Side-chain swaps in a minibinder against MIX23

The target was Protein MIX23 from Neoptera.

Target sequence: MAAVDSTECLDFLQFQDILKKMRELDDKIIYTLNVTLPTESFKSQNDSSTACKELYGQLQQSFDKREKAIQKCINFSRNKVIDLKKLKESNGENMDVIKALRKEQSKTNIFEEVVKDKTSKVLYERCRMHYVPPNFNI

Starting minibinder sequence: SLDEAIVQEDLANSVEMLSNLAEDPDYPGIVNTMVKKTRRVIRNSPVLSPEARAKFNGLLAEVIAKAGKHLTPEELAAFKADVYADDQ

A model of the two together, with the target as the first chain:
């Protein structure tokens, strides 16, 4: 999956579309879980444990990529504020746009935690009898 | 300073969103986690004045009280104990 570049950070609608596509991976992971572990009474415990371990790993990678993309854009917009202040306060309209973007990025950052929590709980509830990662904290 | 003003803006945006999330009874665990993370940012910031730290910690206490409206007294006590133990 391609990294978010700096110009994509300035277009909030485009950035939200990129995050939406990244979150589709979470949906595929949960779908795989539902197909692979339909009930407690299926296959051996070892097969279920291996499947759960793999799905946790995929989910963590998906979370990490989105967290990095969000943080990259937060850092980029913070640096734009610094640069605009250094140049001139007379660029007030540009500063207002960047400040609005930073507010939307902060909302996005917190909503990402909600998304991660919901998806993690689904995986935990289905996998807790088979495998729980050593540092899982919910 | 410019650095402090930027940090305060980031904190204000975070607190606003947490205040809105705290009104939703479905997310007290996330509110707890994000309050702890925000308190760490306040505590560890090299640029915040003592007055700014007190301001934002006060606003987070209001977020906790808001989340507590959906919790039993026992749940709220546990929530607060967890948040303030993280200061260690």
């Amino acid at each position: 999956m391609a990294a978010v570049d700096s110009t994509e950070c300035l277009d909030f609608l485009q950035f939200q579309d990129i995050l939406k596509k990244m979150r589709e991976l979470d949906d595929k992971i949960i779908y795989t879980l539902n197909v692979t572990l339909p009930t407690e009474s299926f296959k051996s415990q070892n097969d279920s444990s291996t499947a759960c371990k793999e799905l946790y790993g995929q989910l963590q990678q998906s979370f990490d990529k989105r967290e990095k993309a969000i943080q990259k854009c937060i850092n980029f917009s913070r640096n734009k504020v610094i640069d605009l202040k250094k140049l001139k306060e007379s660029n007030g309209e540009n500063m207002d746009v960047i400040k609005a973007l930073r507010k939307e990025q902060s909302k996005t950052n917190i909503f990402e935690e909600v998304v991660k929590d919901k998806t993690s709980k689904v995986l935990y509830e289905r996998c807790r009898m088979h495998y729980v990662p050593p540092n899982f904290n919910i | 300073s410019l650095d402090e003003a930027i940090v305060q803006e980031d904190l204000a945006n975070s607190v606003e969103m947490l205040s809105n999330l705290a009104e939703d009874p479905d997310y007290p665990g996330i509110v707890n986690t994000m309050v702890k993370k925000t308190r760490r940012v306040i505590r560890n910031s090299p640029v915040l004045s003592p007055e700014a730290r007190a301001k934002f910690n006060g606003l987070l206490a209001e977020v906790i009280a808001k989340a507590g409206k959906h919790l039993t007294p026992e749940e709220l006590a546990a929530f607060k104990a967890d948040v303030y133990a993280d200061d260690q």

All structures and outcomes here were computed, and none was measured in an experiment.

The first variant carried I6R, and its predicted binding outlook was negative. Ile6, in the binder's first helix, had rested against target Arg78, Val81 and Ile82, but with arginine there the binder could not be placed reliably. A long, positive side chain may have been unwelcome so near target Arg78. The starting design remained the running best.

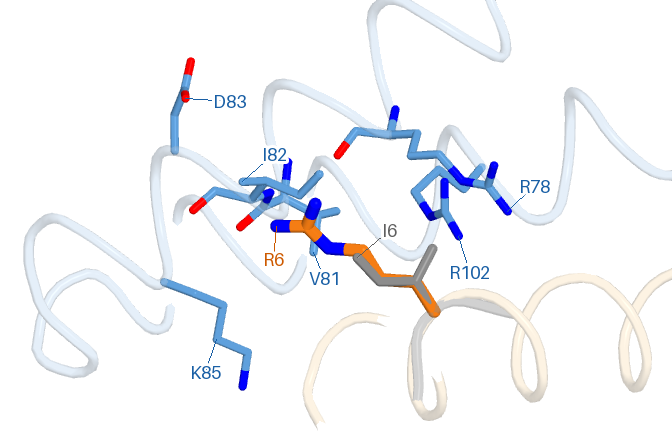
I6R laid onto the earlier design's pose, with the old side chain in gray, the new one in orange, and target residues including Arg78, Val81 and Ile82 in blue. Here and below, any dashes link polar atoms that lie close in one sampled model; the description keeps to bonds found in a majority of the models.

The N13D mutant was expected to bind about as well as the running best, and was not kept. In the binder's first helix, Asn13 had only grazed target Arg102, Lys103 and Ser106. Aspartate formed a salt bridge with that arginine, while binder Glu9 left it for target Lys99, so the rearranged pairings may have offered little net gain.

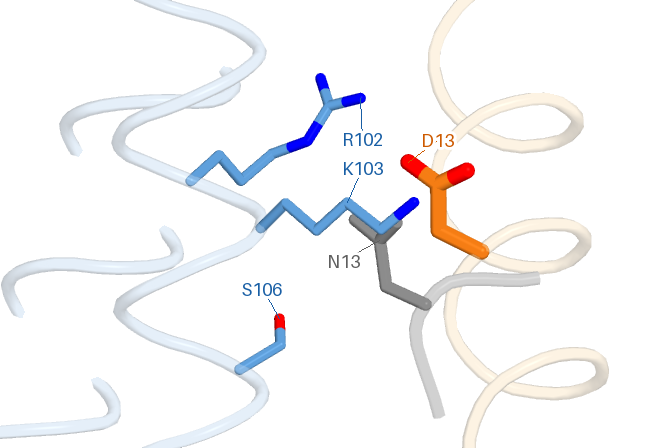
N13D beside target Arg102, Lys103 and Ser106.

In the modelled complex, the I6Y variant bound less favorably than the running best and was set aside. Isoleucine's fit against target Arg78, Val81 and Ile82 gave way to an uncertain binding arrangement, suggesting that an aromatic ring was too bulky here.

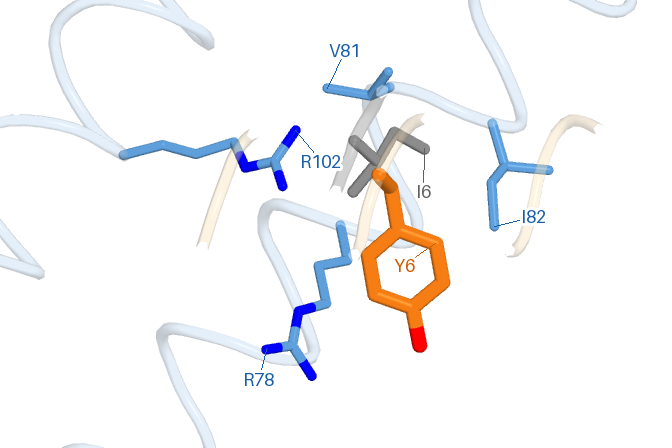
I6Y with target Arg78, Val81, Ile82 and Arg102.

For D10E, the predicted outlook was neutral, and the running best stood. Binder Asp10, in the first helix, had formed salt bridges with target Arg78 and Arg102. The longer glutamate kept these and also lay against the latter, while binder Met17 gained contact with target Ser106. The negative charge apparently mattered more than its reach.

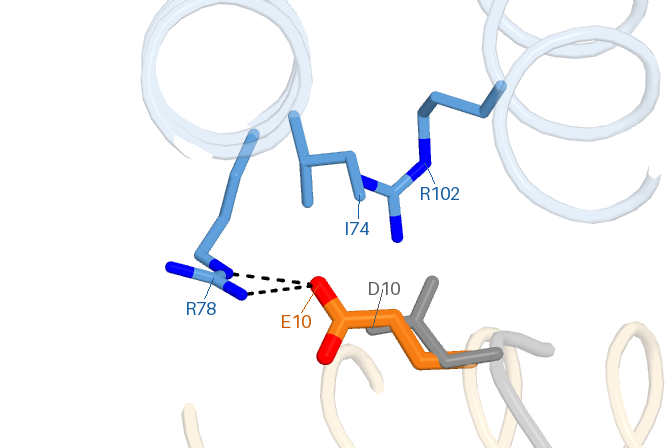
D10E near target Ile74, Arg78 and Arg102.

The I6L mutant was predicted to bind much as the running best did, and was not adopted. Leucine met target Arg78, Val81 and Ile82 just as isoleucine had, consistent with their similar size and nonpolar character.

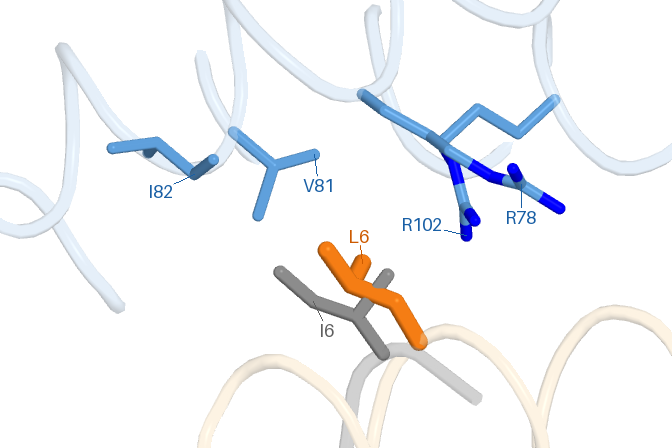
I6L with target Arg78, Val81, Ile82 and Arg102.

In the computed complex, the I6D variant bound more favorably and became the running best. Aspartate traded the packing against target Arg78, Val81 and Ile82 for a salt bridge with target Lys85, and the binder shifted. Binder Asp3 now paired with that lysine too, while binder Leu2 left it for target Arg78. Binder Glu9 switched from target Arg102 to Lys99, and binder Asp10 lost its bridge to target Arg78. A small acid probably suited this positively charged surface better than a hydrophobic residue did.

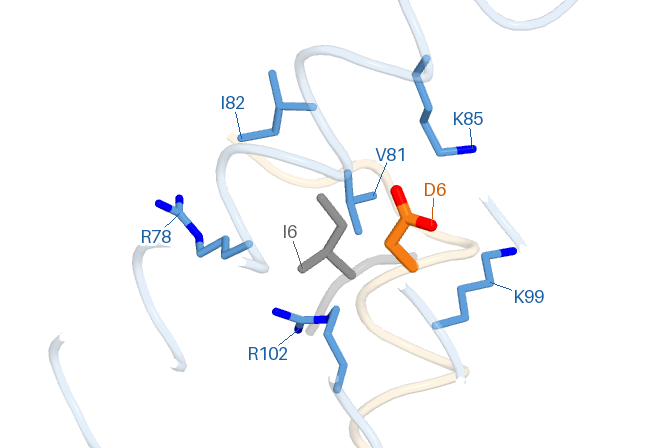
I6D among target residues including Arg78, Lys85, Lys99 and Arg102.

The predicted outlook for N32R, made on the design now carrying I6D, was neutral. Neither asparagine nor arginine at this site in the binder's second helix made lasting contact with the target, which probably explained the indifference, although binder Leu2 lost touch with target Ile82. The swap was not retained.

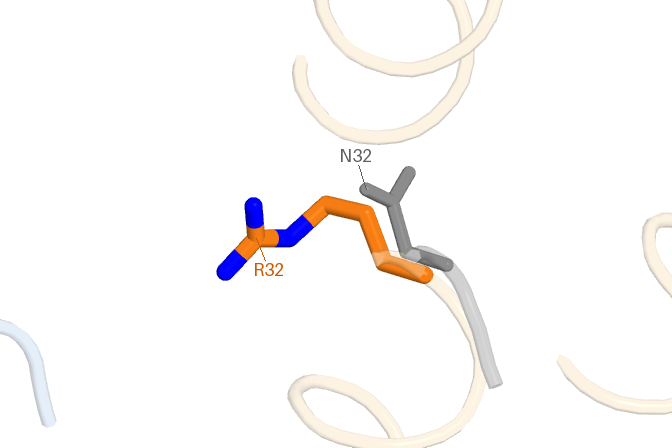
N32R, with no target residue close enough to be drawn.

The D3G mutant was expected to bind less avidly than the running best and was dropped. Asp3, in the binder's opening loop, had formed a salt bridge with target Lys85, whereas glycine made no persistent contact. Losing the charge was the likely cost, perhaps along with a floppier backbone.

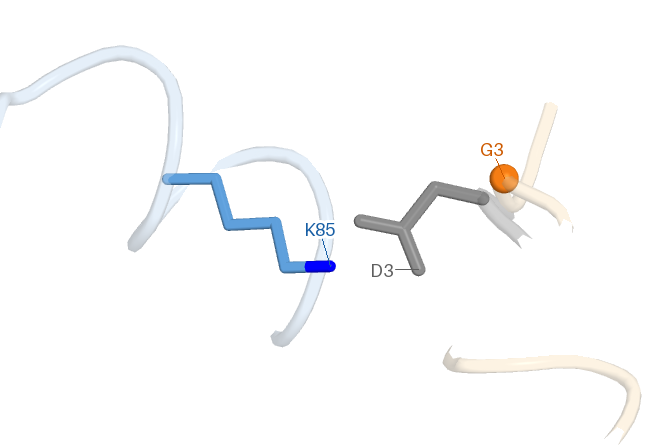
D3G beside target Lys85.

When modelled with the target, the L2M variant bound far less favorably than the running best and was discarded. Leu2, in the same binder loop, had nestled against target Arg78, Val81 and Ile82, but methionine reached only the arginine. Binder Met17 also lost target Ser106, although binder Asp10 regained its bridge to target Arg78. Branched leucine seemed to fit this nonpolar patch better than a slender, flexible chain.

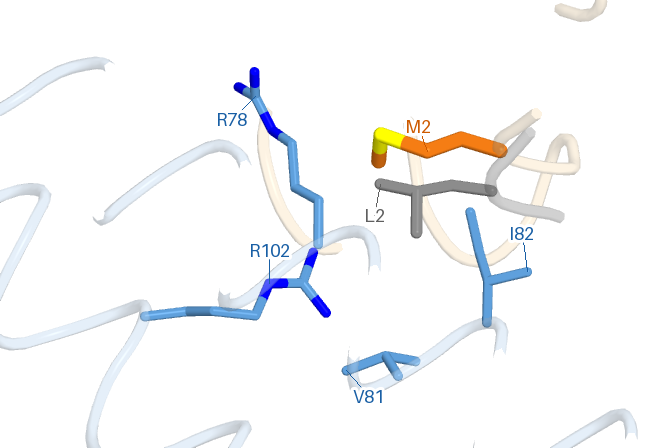
L2M with target Arg78, Val81, Ile82 and Arg102.

D3L had a strongly negative predicted outlook and was not carried forward. Leucine could not replace the salt bridge from binder Asp3 to target Lys85, and no dependable placement of the binder emerged. Hydrophobic bulk appeared to be a poor substitute for the acid.

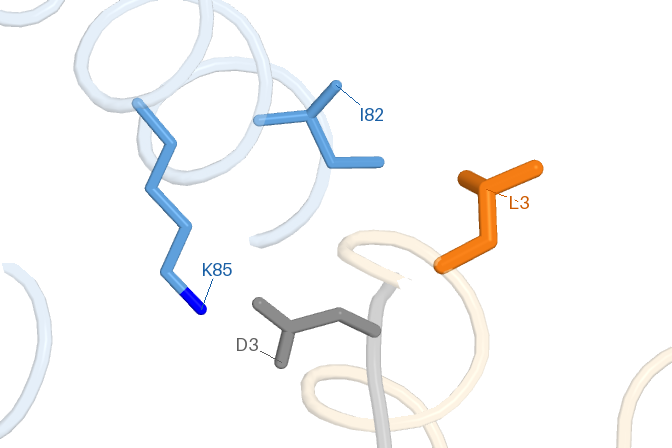
D3L near target Ile82 and Lys85.

The E16N mutant was predicted to bind about as avidly as the running best, which stayed unchanged. Glu16, in the binder's first helix, had paired with target Lys103, while asparagine found no steady partner. This salt bridge seemed dispensable, as can happen when water competes well for the charged groups.

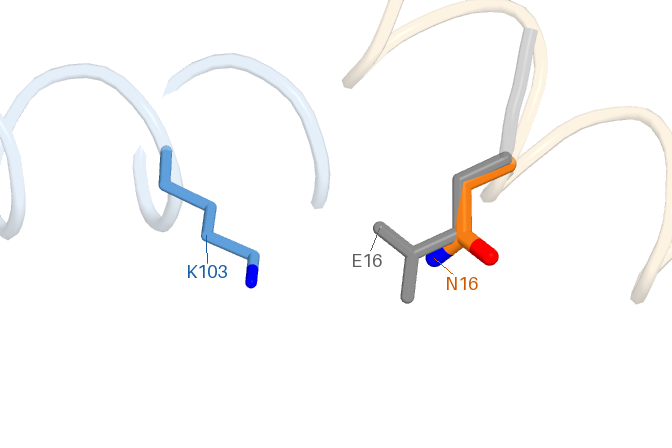
E16N beside target Lys103.

In the modelled complex, the D3T variant bound far less favorably than the running best and was rejected. The link from binder Asp3 to target Lys85 was gone, and the binder's position became uncertain. Threonine is polar but uncharged, so the site probably needed the charge itself. The contacts did not explain why glycine had cost less than threonine or leucine.

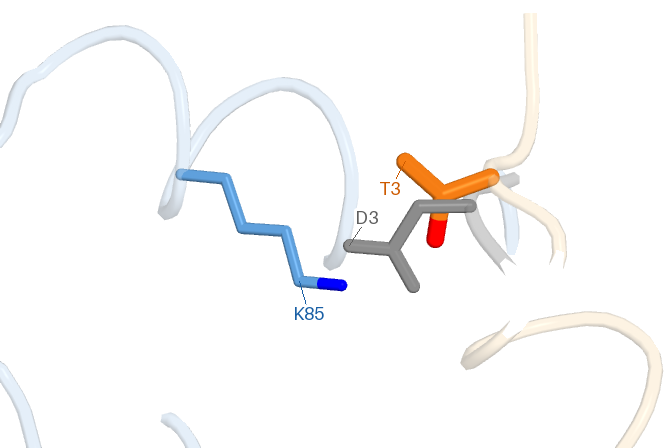
D3T beside target Lys85.

The computed outlook for D6W was strongly negative, so aspartate stayed. Tryptophan removed the salt bridge between binder Asp6 and target Lys85 and left no well-defined complex. As with arginine and tyrosine, a large side chain seemed hard to accommodate here.

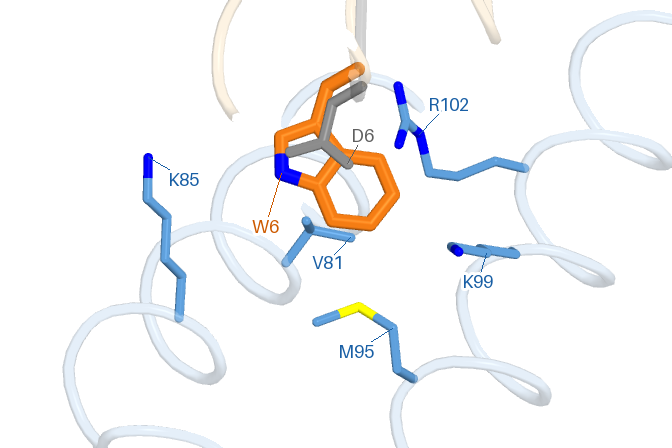
D6W among target Val81, Lys85, Met95, Lys99 and Arg102.

The D6V mutant was expected to bind less avidly than the running best and was not kept. Valine leaned on target Arg78 and Ile82 instead of pairing with Lys85, and the binder shifted, restoring several starting contacts: its Leu2, Glu9 and Asp10 again met target Lys85, Arg102 and Arg78, respectively. Among the losses was binder Asp3's bridge to target Lys85. This suggested that aspartate at position 6 helped partly by positioning its neighbors.

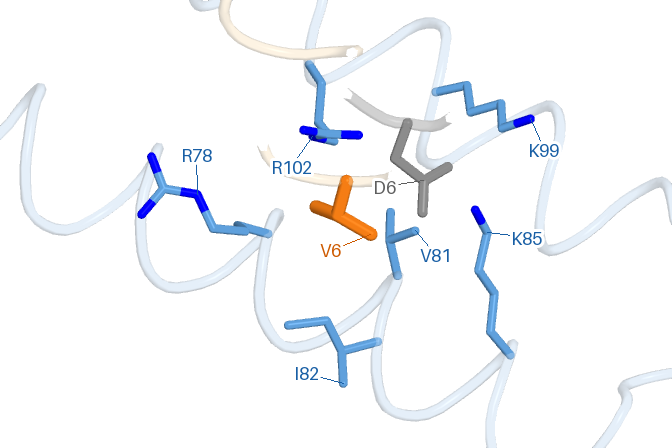
D6V with target residues including Arg78, Ile82 and Lys85.

In the computed complex, the S14V variant bound more favorably and became the running best, carrying I6D with it. Ser14, in the binder's first helix, had made no sustained target contact, and valine only brushed target Ser106 and Ile110. Such light contact did not readily explain the gain, though a more nonpolar surface near that isoleucine may have helped.

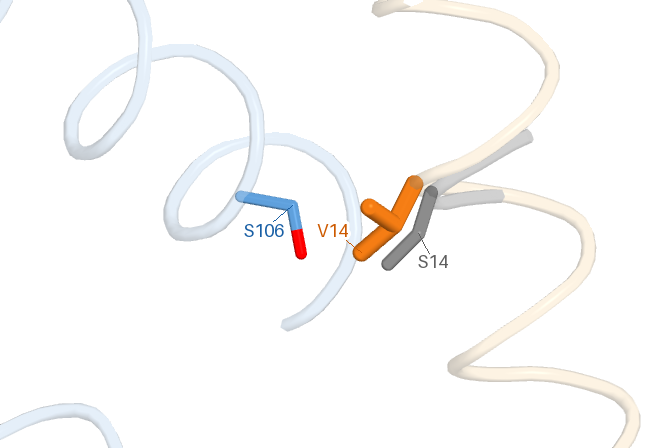
S14V beside target Ser106.

L2M was tried again on this background, and its predicted outlook was strongly negative. Methionine once more held target Arg78 but gave up leucine's contacts with target Val81 and Ile82, and binder Met17 lost target Ser106. A backbone hydrogen bond between binder Asp6 and target Arg102 and a salt bridge from binder Asp10 to target Arg78 evidently did not compensate. Leucine stayed.

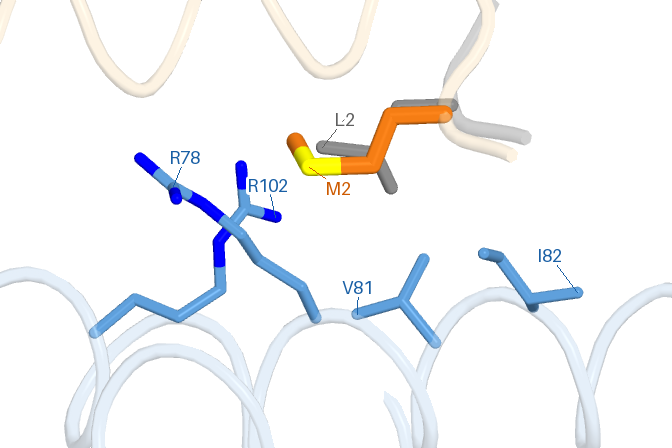
L2M near target Arg78, Val81, Ile82 and Arg102.

The I30A mutant was predicted to bind far more avidly, and the swap joined I6D and S14V in the running best. Ile30, in the binder's second helix, had pressed against target Glu113, Val114 and Asp117, and alanine let go of only the aspartate. Binder Leu18 and Leu21 now reached target Ile110 and Val114, respectively, and binder Asp26 gained a backbone hydrogen bond with target Lys121. Binder Glu16 lost its bridge to target Lys103, and binder Tyr27 its hydrogen bond to target Lys118. The smaller side chain plausibly let the surrounding hydrophobic surfaces close together.

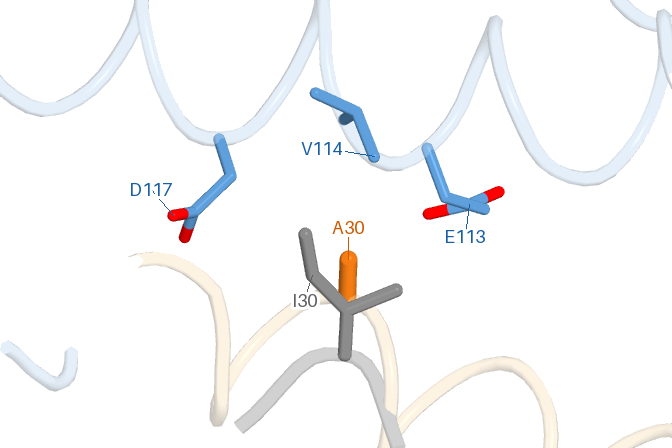
I30A with target Glu113, Val114 and Asp117.

When modelled with the target, the D10P variant bound far less favorably than the running best and was dropped. Binder Asp10 had formed a salt bridge with target Arg102, which proline merely skimmed. Binder Asp6 gained a backbone hydrogen bond with that arginine, but binder Tyr27 came away from target Lys118. Proline lacks both the charge and a backbone amide hydrogen, so it may also have disturbed the first helix.

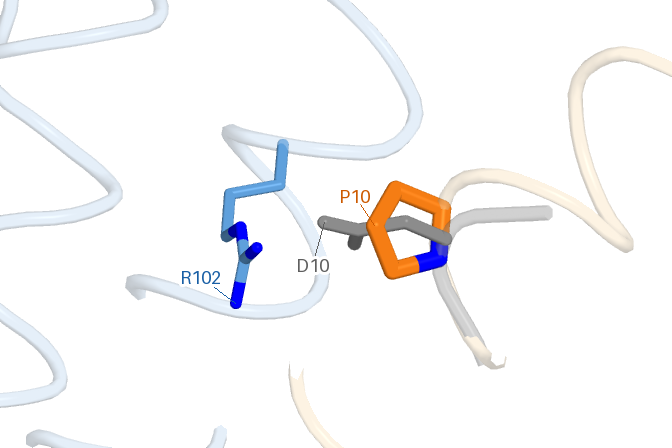
D10P beside target Arg102.

A30K had a strongly negative predicted outlook and was not adopted. Binder Ala30 had sat against target Glu113 and Val114, whereas lysine lay along target Glu113 and Asp117 and formed a salt bridge with the glutamate. Binder Glu9 and Glu16 gained contacts with target Lys99 and Lys103, but binder Met17, Asp26 and Thr33 lost theirs with target Ser106, Lys121 and Glu113, respectively. Despite its complementary charge, lysine probably propped the surfaces apart, as isoleucine may have done.

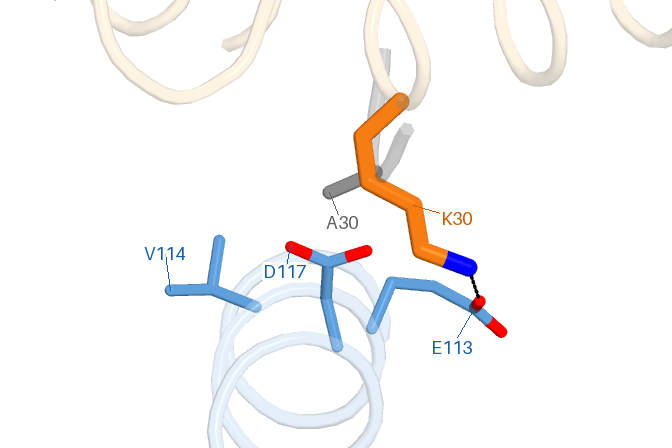
A30K with target Glu113, Val114 and Asp117.

The best design overall carried I6D, S14V and I30A. Its interface was modelled with confidence, and it was predicted to bind far better than the start.

Final sequence: SLDEADVQEDLANVVEMLSNLAEDPDYPGAVNTMVKKTRRVIRNSPVLSPEARAKFNGLLAEVIAKAGKHLTPEELAAFKADVYADDQ

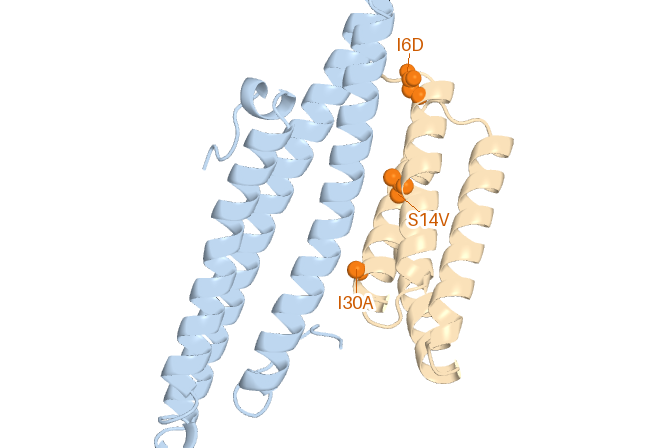
The whole final complex, with the target in pale blue, the binder in pale orange, and the side chains changed by I6D, S14V and I30A as orange spheres.

Against MIX23, the predictions favored acids facing the target's basic stretch: binder Asp3 and Asp6 at target Lys85, binder Asp6 and Glu9 at target Lys99, and binder Asp10 at target Arg102, where glutamate had served about as well in the starting design. Beside these, they favored leucine at binder position 2, covering target Arg78, Val81 and Ile82.

Farther along, they favored close nonpolar packing around target Ile110 and Val114, with valine at binder position 14 and a small alanine at 30. Binder Met17, Leu18, Leu21, Tyr27 and Met34 lined this surface, and binder Lys37 paired with target Glu67 and Glu113, though none of these was tested by a swap. The predictions argued against methionine at binder position 2, losing the acid at 3 or 6, proline at 10, and bulky side chains at 6 or 30, even when the bulk brought a new salt bridge.